# A helical minibinder against ACP synthase

We start with a 70-residue minibinder whose three helices lie against the β-strands of a cyanobacterial ACP synthase. Every structure and outcome here comes from computation, and none from experiment.

The target is: MRAPVWHKLSGANQQSNRQDGSIAAIGIDLVEISRVENFLRRYDRDTLTLIFASKELDASQLDPTPAKYLALCFASKEALGKALGTGLAEIHWFEISSRLNSLGRLSANLSGSARQKADELGWQHWEMSWLSWQNHLLVCAIAYQSTTSNDS

Our starting binder is: MKKFKKLEKILDKIEKKFNKLKKESKGENSEDPLKILEKLIEEEIEKSDDPEIKAFLKAFIGQFKRILKR

The predicted pose of the binder on its target:
Amino acid sequence: MRAPVWHKLSGANQQSNRQDGSIAAIGIDLVEISRVENFLRRYDRDTLTLIFASKELDASQLDPTPAKYLALCFASKEALGKALGTGLAEIHWFEISSRLNSLGRLSANLSGSARQKADELGWQHWEMSWLSWQNHLLVCAIAYQSTTSNDS
Amino acid sequence: MKKFKKLEKILDKIEKKFNKLKKESKGENSEDPLKILEKLIEEEIEKSDDPEIKAFLKAFIGQFKRILKR
Repeated sequence: MRAPVWHKLSGANQQSNRQDGSIAAIGIDLVEISRVENFLRRYDRDTLTLIFASKELDASQLDPTPAKYLALCFASKEALGKALGTGLAEIHWFEISSRLNSLGRLSANLSGSARQKADELGWQHWEMSWLSWQNHLLVCAIAYQSTTSNDS
Repeated sequence: MKKFKKLEKILDKIEKKFNKLKKESKGENSEDPLKILEKLIEEEIEKSDDPEIKAFLKAFIGQFKRILKR
């Protein structure tokens, strides 16, 4: 039996720089790492770039566990798609591109139609966090909109 | 593992409830949205009999405490 482990942000008071608005939406996704492993075994790179940005695929090769890295990227696309309210039906999956830095911080960039949807919703920025548990990963996306001082 | 499916359903319910409340309560609710989310997660913790699911949901709340601290 295992308790969930946050791949956490070290340091106290890490959100002190985040006073720039209210939460507009959240998205939560739980992905099984083995599912992504199956994708990687089944499809070639040309096909995988329909889902993953080339930067995500390249960065995963530098990570000790490429399947886990790409599973984080996959869950990020699902989580942000939910927060956008569109799912992934009206955007290309690679328009949501994630990166995990050496400190374990997960971030995502939105481009193309995904970025346009975020702009239409008034998102100022978004934050990603993640938790691993056994063979699964949870990603939570939090989108922030401007405060009433600007958009009221 | 069937507990993952239970957790997945719980998470989906929390997400949908939060986004629905946020969309419907514009300008009418003075309560901080993060406190609403914590309340929704706490409700699911109280309903669950599974210690691992409880522990997971408690860890999930920890992510939002960073936002509430200033």

On the binder's first helix, F4, L7, L11 and F18 cover a largely hydrophobic stretch that includes target I23, I26, I28, L30 and W133. Binder E15 and N19 hydrogen-bond to the backbone of target I28 and I26, respectively, and E15 forms a salt bridge with target K82. The second helix contributes L34 and L37. The third lays F56, F60 and F64 across target L138, C140 and I142.

We build each candidate on the best design so far, which we call the baseline. Substitutions are always in the binder.

## F4R and E15V

The F4R, E15V candidate seems, by prediction, to bind less strongly than the baseline. The first helix gives up an aromatic ring beside target W133 and H136, plus the carboxylate that engages target I28 and K82. No reliable pose emerges, and either loss could be responsible. We keep neither substitution.

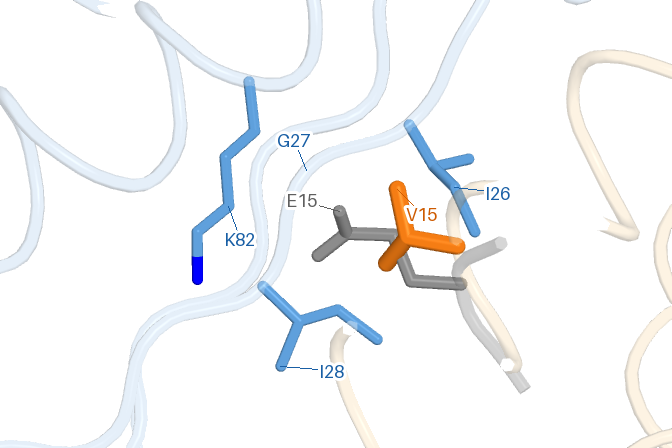
E15V beside target I26, G27, I28 and K82, with the old side chain gray, the new one orange and target residues blue. Here and below, any dashes link polar atoms that lie close in one sampled model; the text goes by what most predictions agree on, which may be fewer bonds.

## F64L

When we apply F64L, predicted binding strengthens. On the third helix, phenylalanine rests against target C140 and I142, whereas leucine only grazes I142. The binder shifts, and its F4 trades target W133 for L30. Perhaps the smaller side chain lets the helices settle better. This becomes our baseline.

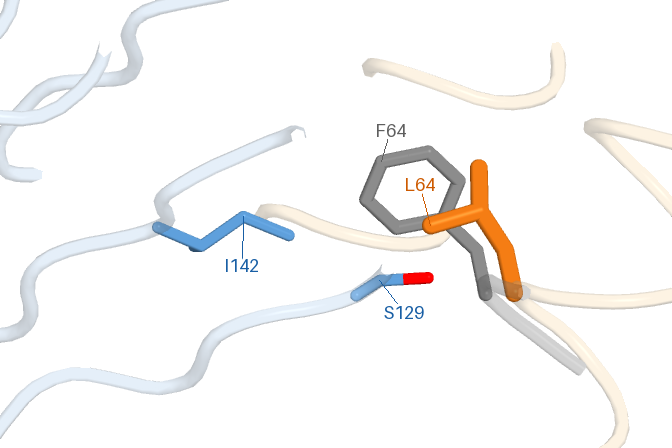
F64L near target S129 and I142, with the old binder overlaid on the new pose.

## F18Y and S25Y

For F18Y with S25Y, the computed call is weaker binding. Tyrosine 18 keeps target I26 but loses I23, and binder E15 loses its backbone hydrogen bond. Loop position 25 makes no lasting contact either way, so we might suspect the hydroxyl added at a hydrophobic patch. The baseline stands.

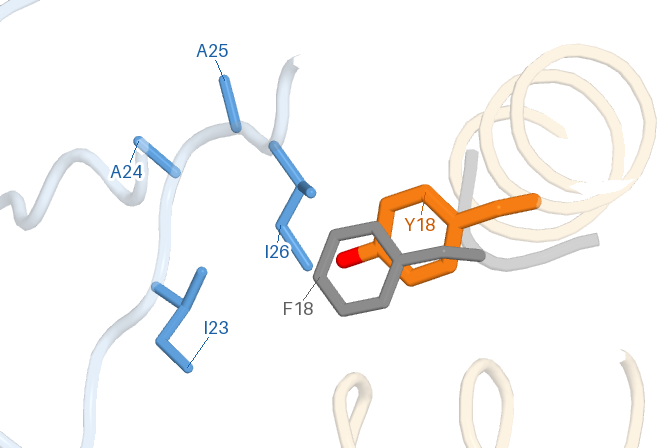
F18Y beside target I23, A24, A25 and I26.

## S30K

It seems that S30K binds about as strongly as the baseline in the model. Neither side chain at this second-helix position holds on to the target. The pose moves and binder E52 gains contact with target W133, without a clear benefit. We keep serine.

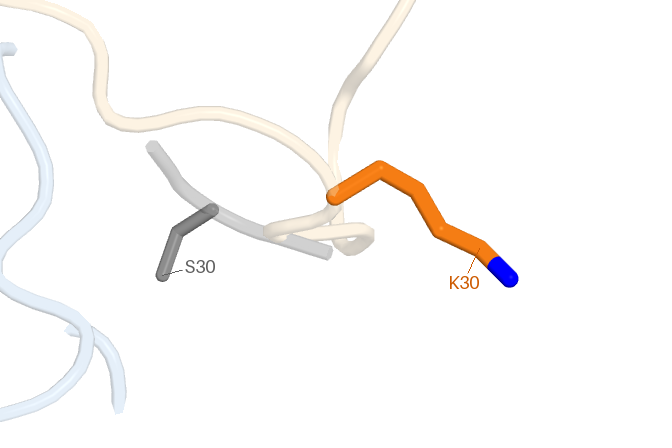
S30K, with the old binder overlaid on the new pose and no target residue near enough to draw.

## F60T and K69N

With F60T and K69N applied, binding is expected to weaken greatly. F60 covers target L138 and C140, while K69, farther along the third helix, has no steady partner. The candidate cannot be placed reliably, plausibly because threonine is too small and polar to replace the ring. We discard both.

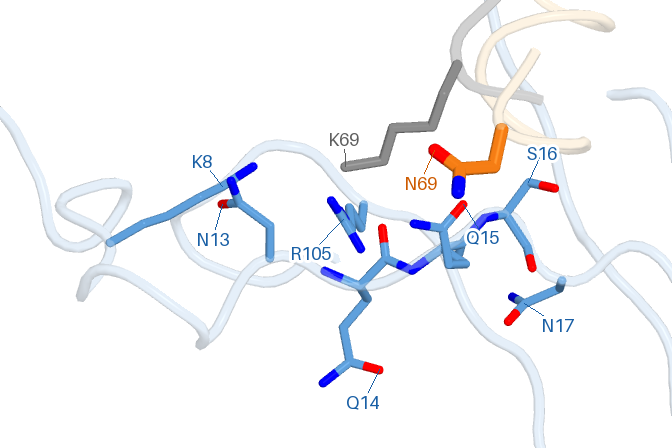
K69N overlaid on the earlier pose, with target residues including K8, N13, Q15 and R105.

## Q63Y and L68T

For Q63Y with L68T, the prediction is much weaker binding. In the baseline, Q63 hydrogen-bonds to the backbone of target W130. Tyrosine instead leans on target W6, L9 and S129, and the binder moves. Position 68 has no steady contact either way, though threonine may suit the third helix poorly. Neither is kept.

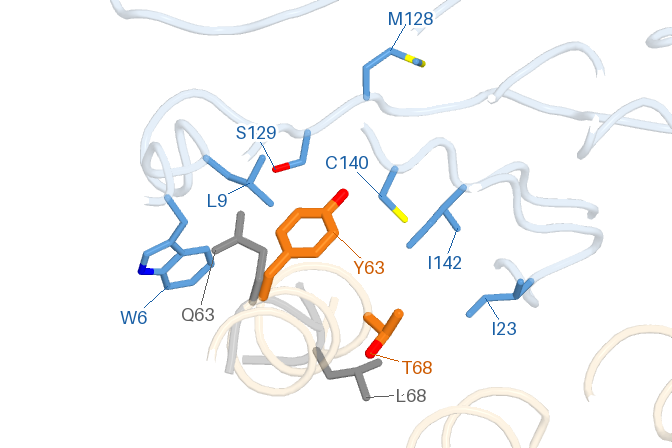
Q63Y and L68T near target W6, L9, S129 and I142, with the old binder overlaid on the new pose.

## S25H

The S25H candidate seems to match the baseline in predicted binding. Histidine, like serine, finds no lasting partner from this loop. Elsewhere, binder D12 pairs with target K82 and binder E52 meets target W133, to little apparent effect. The baseline stays.

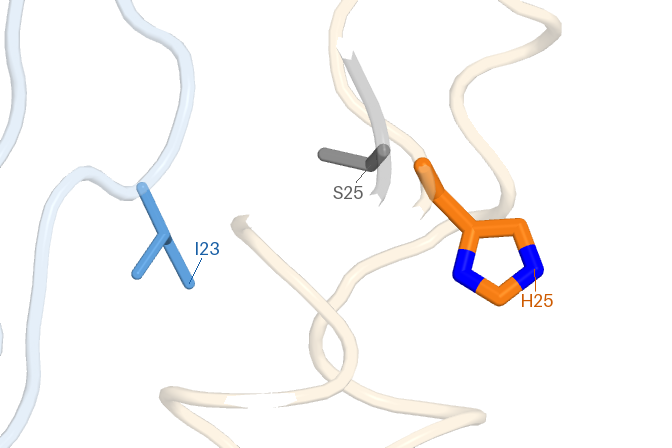
S25H near target I23.

## E52H

When E52H is applied, modelled binding weakens. The third-helix glutamate only brushes target W133 and Q134. Histidine settles against W133, as does binder F4 in the shifted pose. These added contacts don't explain the decline. We retain glutamate.

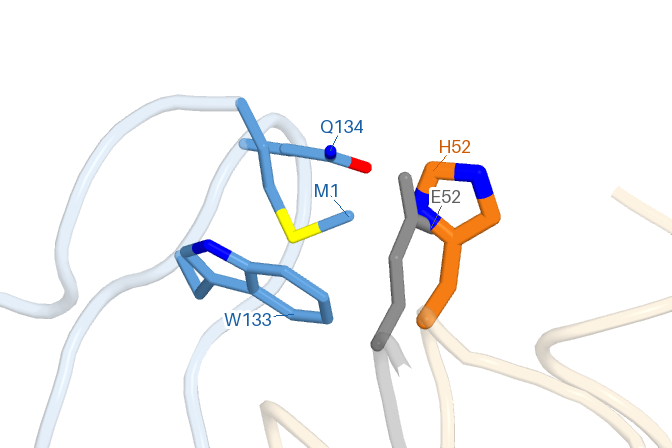
E52H beside target M1, W133 and Q134.

## E15L and K22R

The call for E15L with K22R is a large drop in predicted binding. Both original side chains hydrogen-bond to the target's backbone, E15 at I28 and K22 at A24. Leucine's side chain cannot do that, and arginine has a different reach and shape. With no dependable pose, we can't say which matters more. We drop the pair.

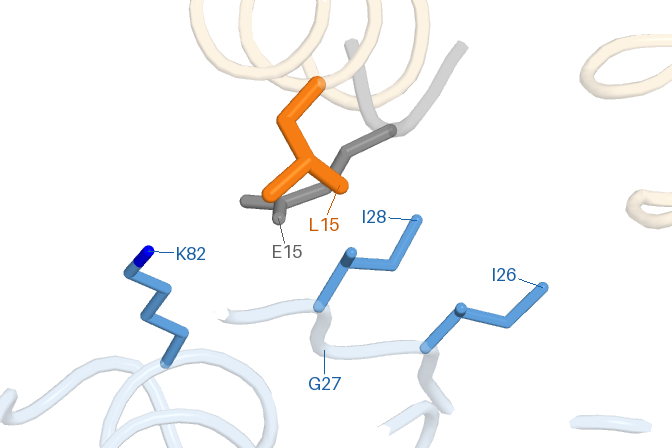
E15L beside target I26, G27, I28 and K82.

## K17L and Q63A

The K17L, Q63A candidate appears to bind less strongly in the model. Alanine 63 gives up the hydrogen bond to target W130 and meets target W6 as the binder shifts. Position 17, on the first helix, makes no steady contact. That points toward position 63, without isolating it. The baseline holds.

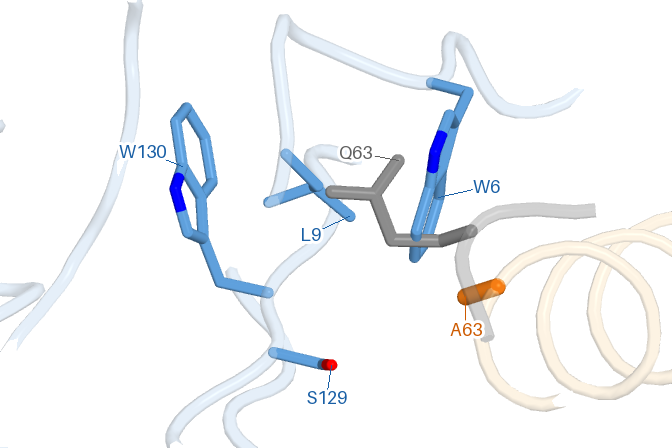
Q63A near target W6, L9, S129 and W130.

## F60L

With F60L alone, we expect binding to weaken. Phenylalanine covers target L138 and C140, but leucine hardly reaches L138. The pose changes, and binder K22 no longer rests against target A24. Hydrophobicity alone is apparently not enough here, so F60 stays.

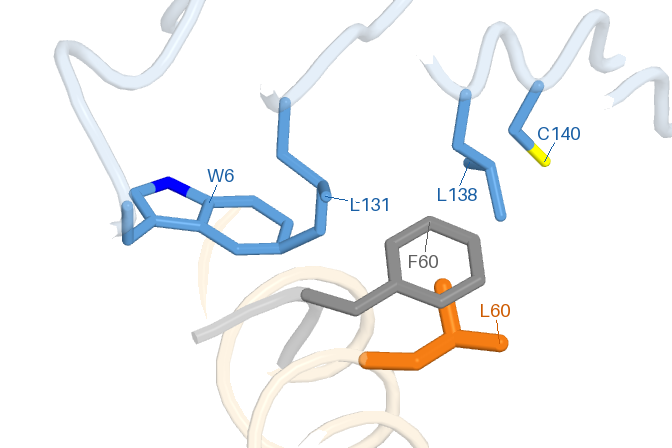
F60L among target W6, L131, L138 and C140.

## L64K

For L64K, the computed verdict is far weaker binding. Leucine makes only light contact with target I142, yet lysine leaves us without a trustworthy pose. A charge is probably costly so close to this hydrophobic surface. We keep leucine.

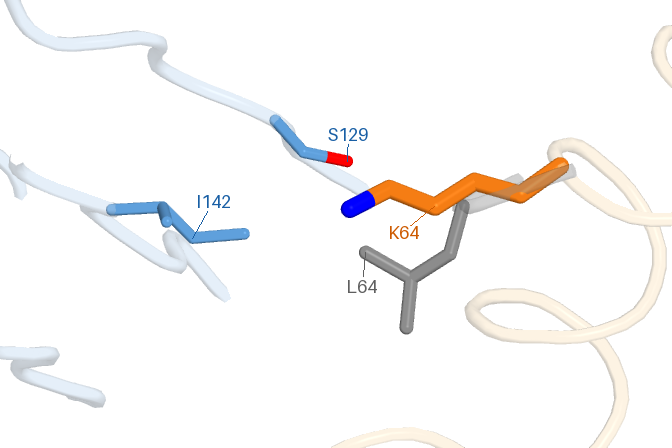
L64K overlaid on the earlier pose, near target S129 and I142.

## L34M and F56V

The L34M, F56V candidate seems, by prediction, to bind more strongly than the baseline. On the second helix, methionine just reaches target I23 and I142, where leucine has no steady contact in the baseline. Valine 56 keeps target W133 but releases L131 and L138. The binder shifts, and its E52 gains a hydrogen bond to target W133. Less bulk at 56 may permit that fit, though we can't separate the substitutions. Both enter the baseline.

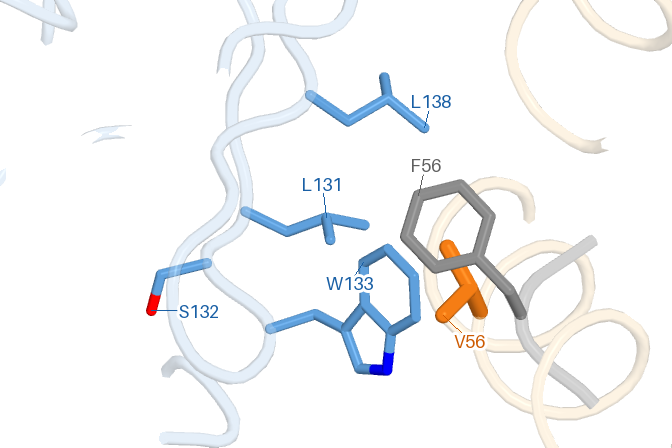
F56V beside target L131, S132, W133 and L138.

## F60Q and R66E

When we apply F60Q and R66E, predicted binding weakens sharply. F60 now rests on target I28, L138 and C140, a patch that polar glutamine merely skims, and binder E52 loses its hydrogen bond to target W133. Position 66 exchanges a glancing contact with target H7 for a salt bridge to target K8, which apparently cannot compensate. We keep neither.

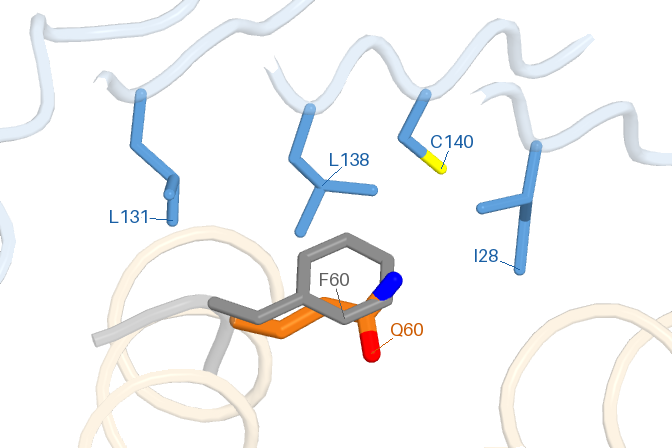
F60Q among target I28, L131, L138 and C140.

## D12R and F60W

For D12R with F60W, the prediction is weaker binding. Tryptophan retains target I28, L138 and C140, and position 12 has no steady partner before or after. However, binder E15 loses its salt bridge to target K82. Either the nearby positive charge or the larger ring could disturb it. The baseline remains.

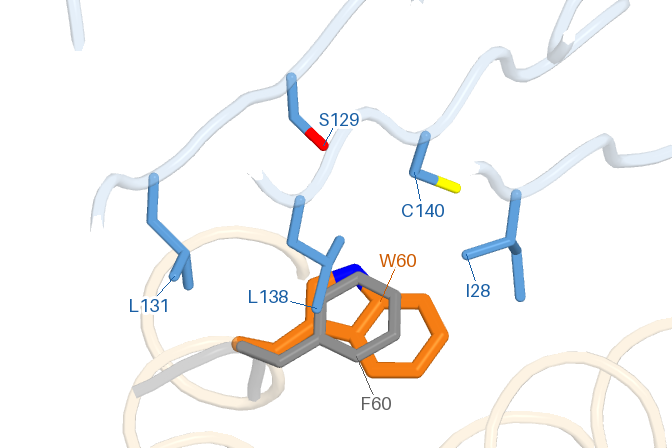
F60W among target I28, L131, L138 and C140.

## R66H and L68A

The R66H, L68A candidate looks about equal to the baseline in computed binding. R66 only brushes target H7, and L68 target Y144. Both contacts disappear, suggesting that these third-helix side chains contribute little. We carry neither substitution forward.

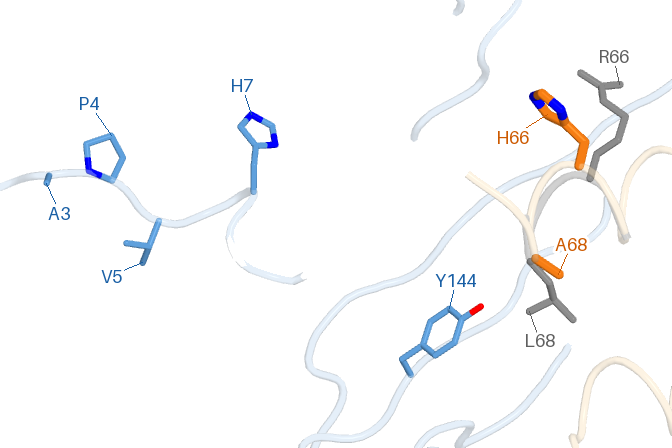
R66H and L68A near target A3, P4, V5, H7 and Y144.

## N19F and K22A

Once N19F and K22A are applied, binding is expected to fall steeply. In this baseline, N19 hydrogen-bonds to the backbone of target I26, and K22 to that of target I23. Neither replacement can make such a side-chain bond, and neither stays in contact. The pose shifts, costing third-helix contacts too. We retain both polar residues.

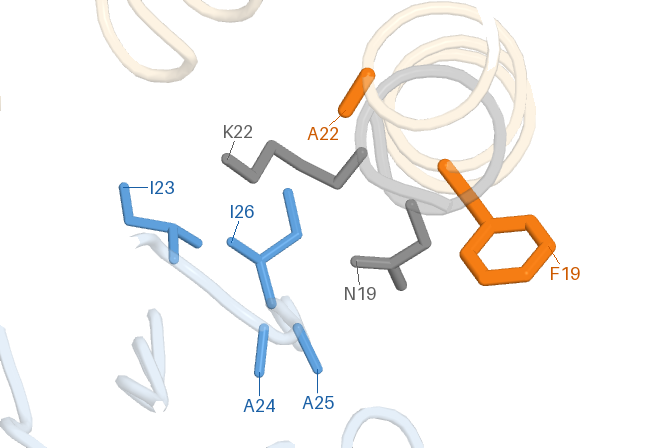
N19F and K22A beside target I23, A24, A25 and I26.

## E15R and F18N

The computed call on E15R with F18N is much weaker binding. Arginine puts a positive charge where glutamate pairs with target K82, and asparagine removes the ring covering target I23 and I26. Either could explain why no reliable pose appears. The baseline stands.

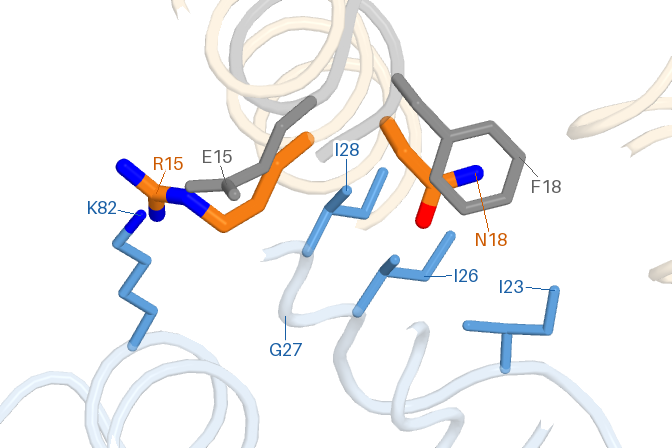
E15R and F18N near target I23, I26, I28 and K82.

## P33Q and Q63R

It seems that P33Q with Q63R binds more strongly in the model. On the second helix, proline simply touches target I23, while glutamine also reaches target S22 and hydrogen-bonds to the I23 backbone. Binder S30 gains a backbone-to-backbone bond with target G21, and binder K22 trades its hydrogen bond for packing against target I23 and A24. Arginine 63 keeps target L131 but loses the bond to W130. The new bonds suggest a benefit from Q33, although it isn't tested alone. We keep both.

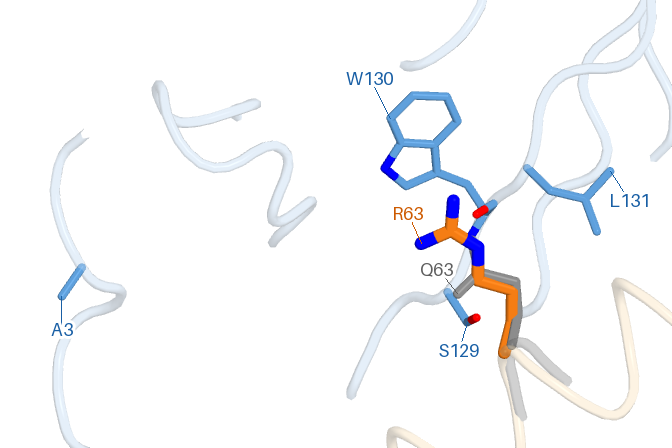
Q63R near target A3, S129, W130 and L131.

## F64L, L34M, F56V, P33Q and Q63R together

Our best design carries these five substitutions. It has a confidently modelled interface and is predicted to bind far better than the start.

Its sequence is: MKKFKKLEKILDKIEKKFNKLKKESKGENSEDQMKILEKLIEEEIEKSDDPEIKAVLKAFIGRLKRILKR

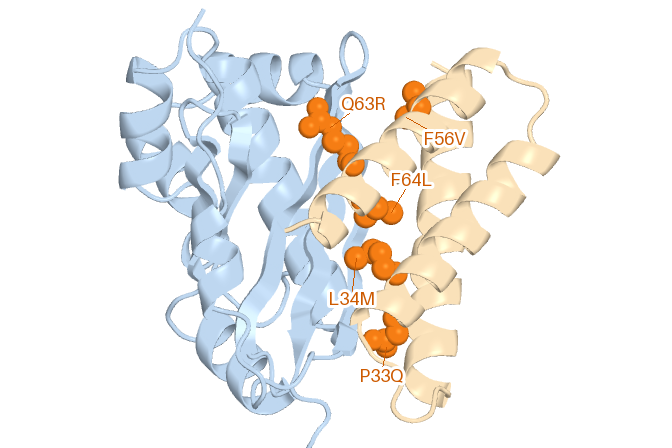
The final complex, with the target pale blue, the binder pale orange and side chains that differ from the start as orange spheres.

So what does this target want? The predictions favor a first helix that combines hydrophobic cover, from F4, L7, L11 and F18, with polar side chains that reach the target's strand backbone. That means glutamate at 15, facing target I28 and K82, along with N19 and K22. Glutamine at binder position 33 extends this hydrogen bonding. Our evidence here comes from contacts and paired substitutions, so individual contributions remain uncertain.

On the third helix, the predictions favor phenylalanine at 60 over target I28, L138 and C140, glutamate at 52 beside target W133, and a moderately sized hydrophobe, leucine, at 64. The small V56 is favored together with M34, and R63 together with Q33. Substitutions confined to binder positions 25, 30, 66 and 68 make little difference.

The predictions argue against a positive charge at 64, a smaller or polar residue at 60, and stripping the first helix of its hydrogen-bonding side chains.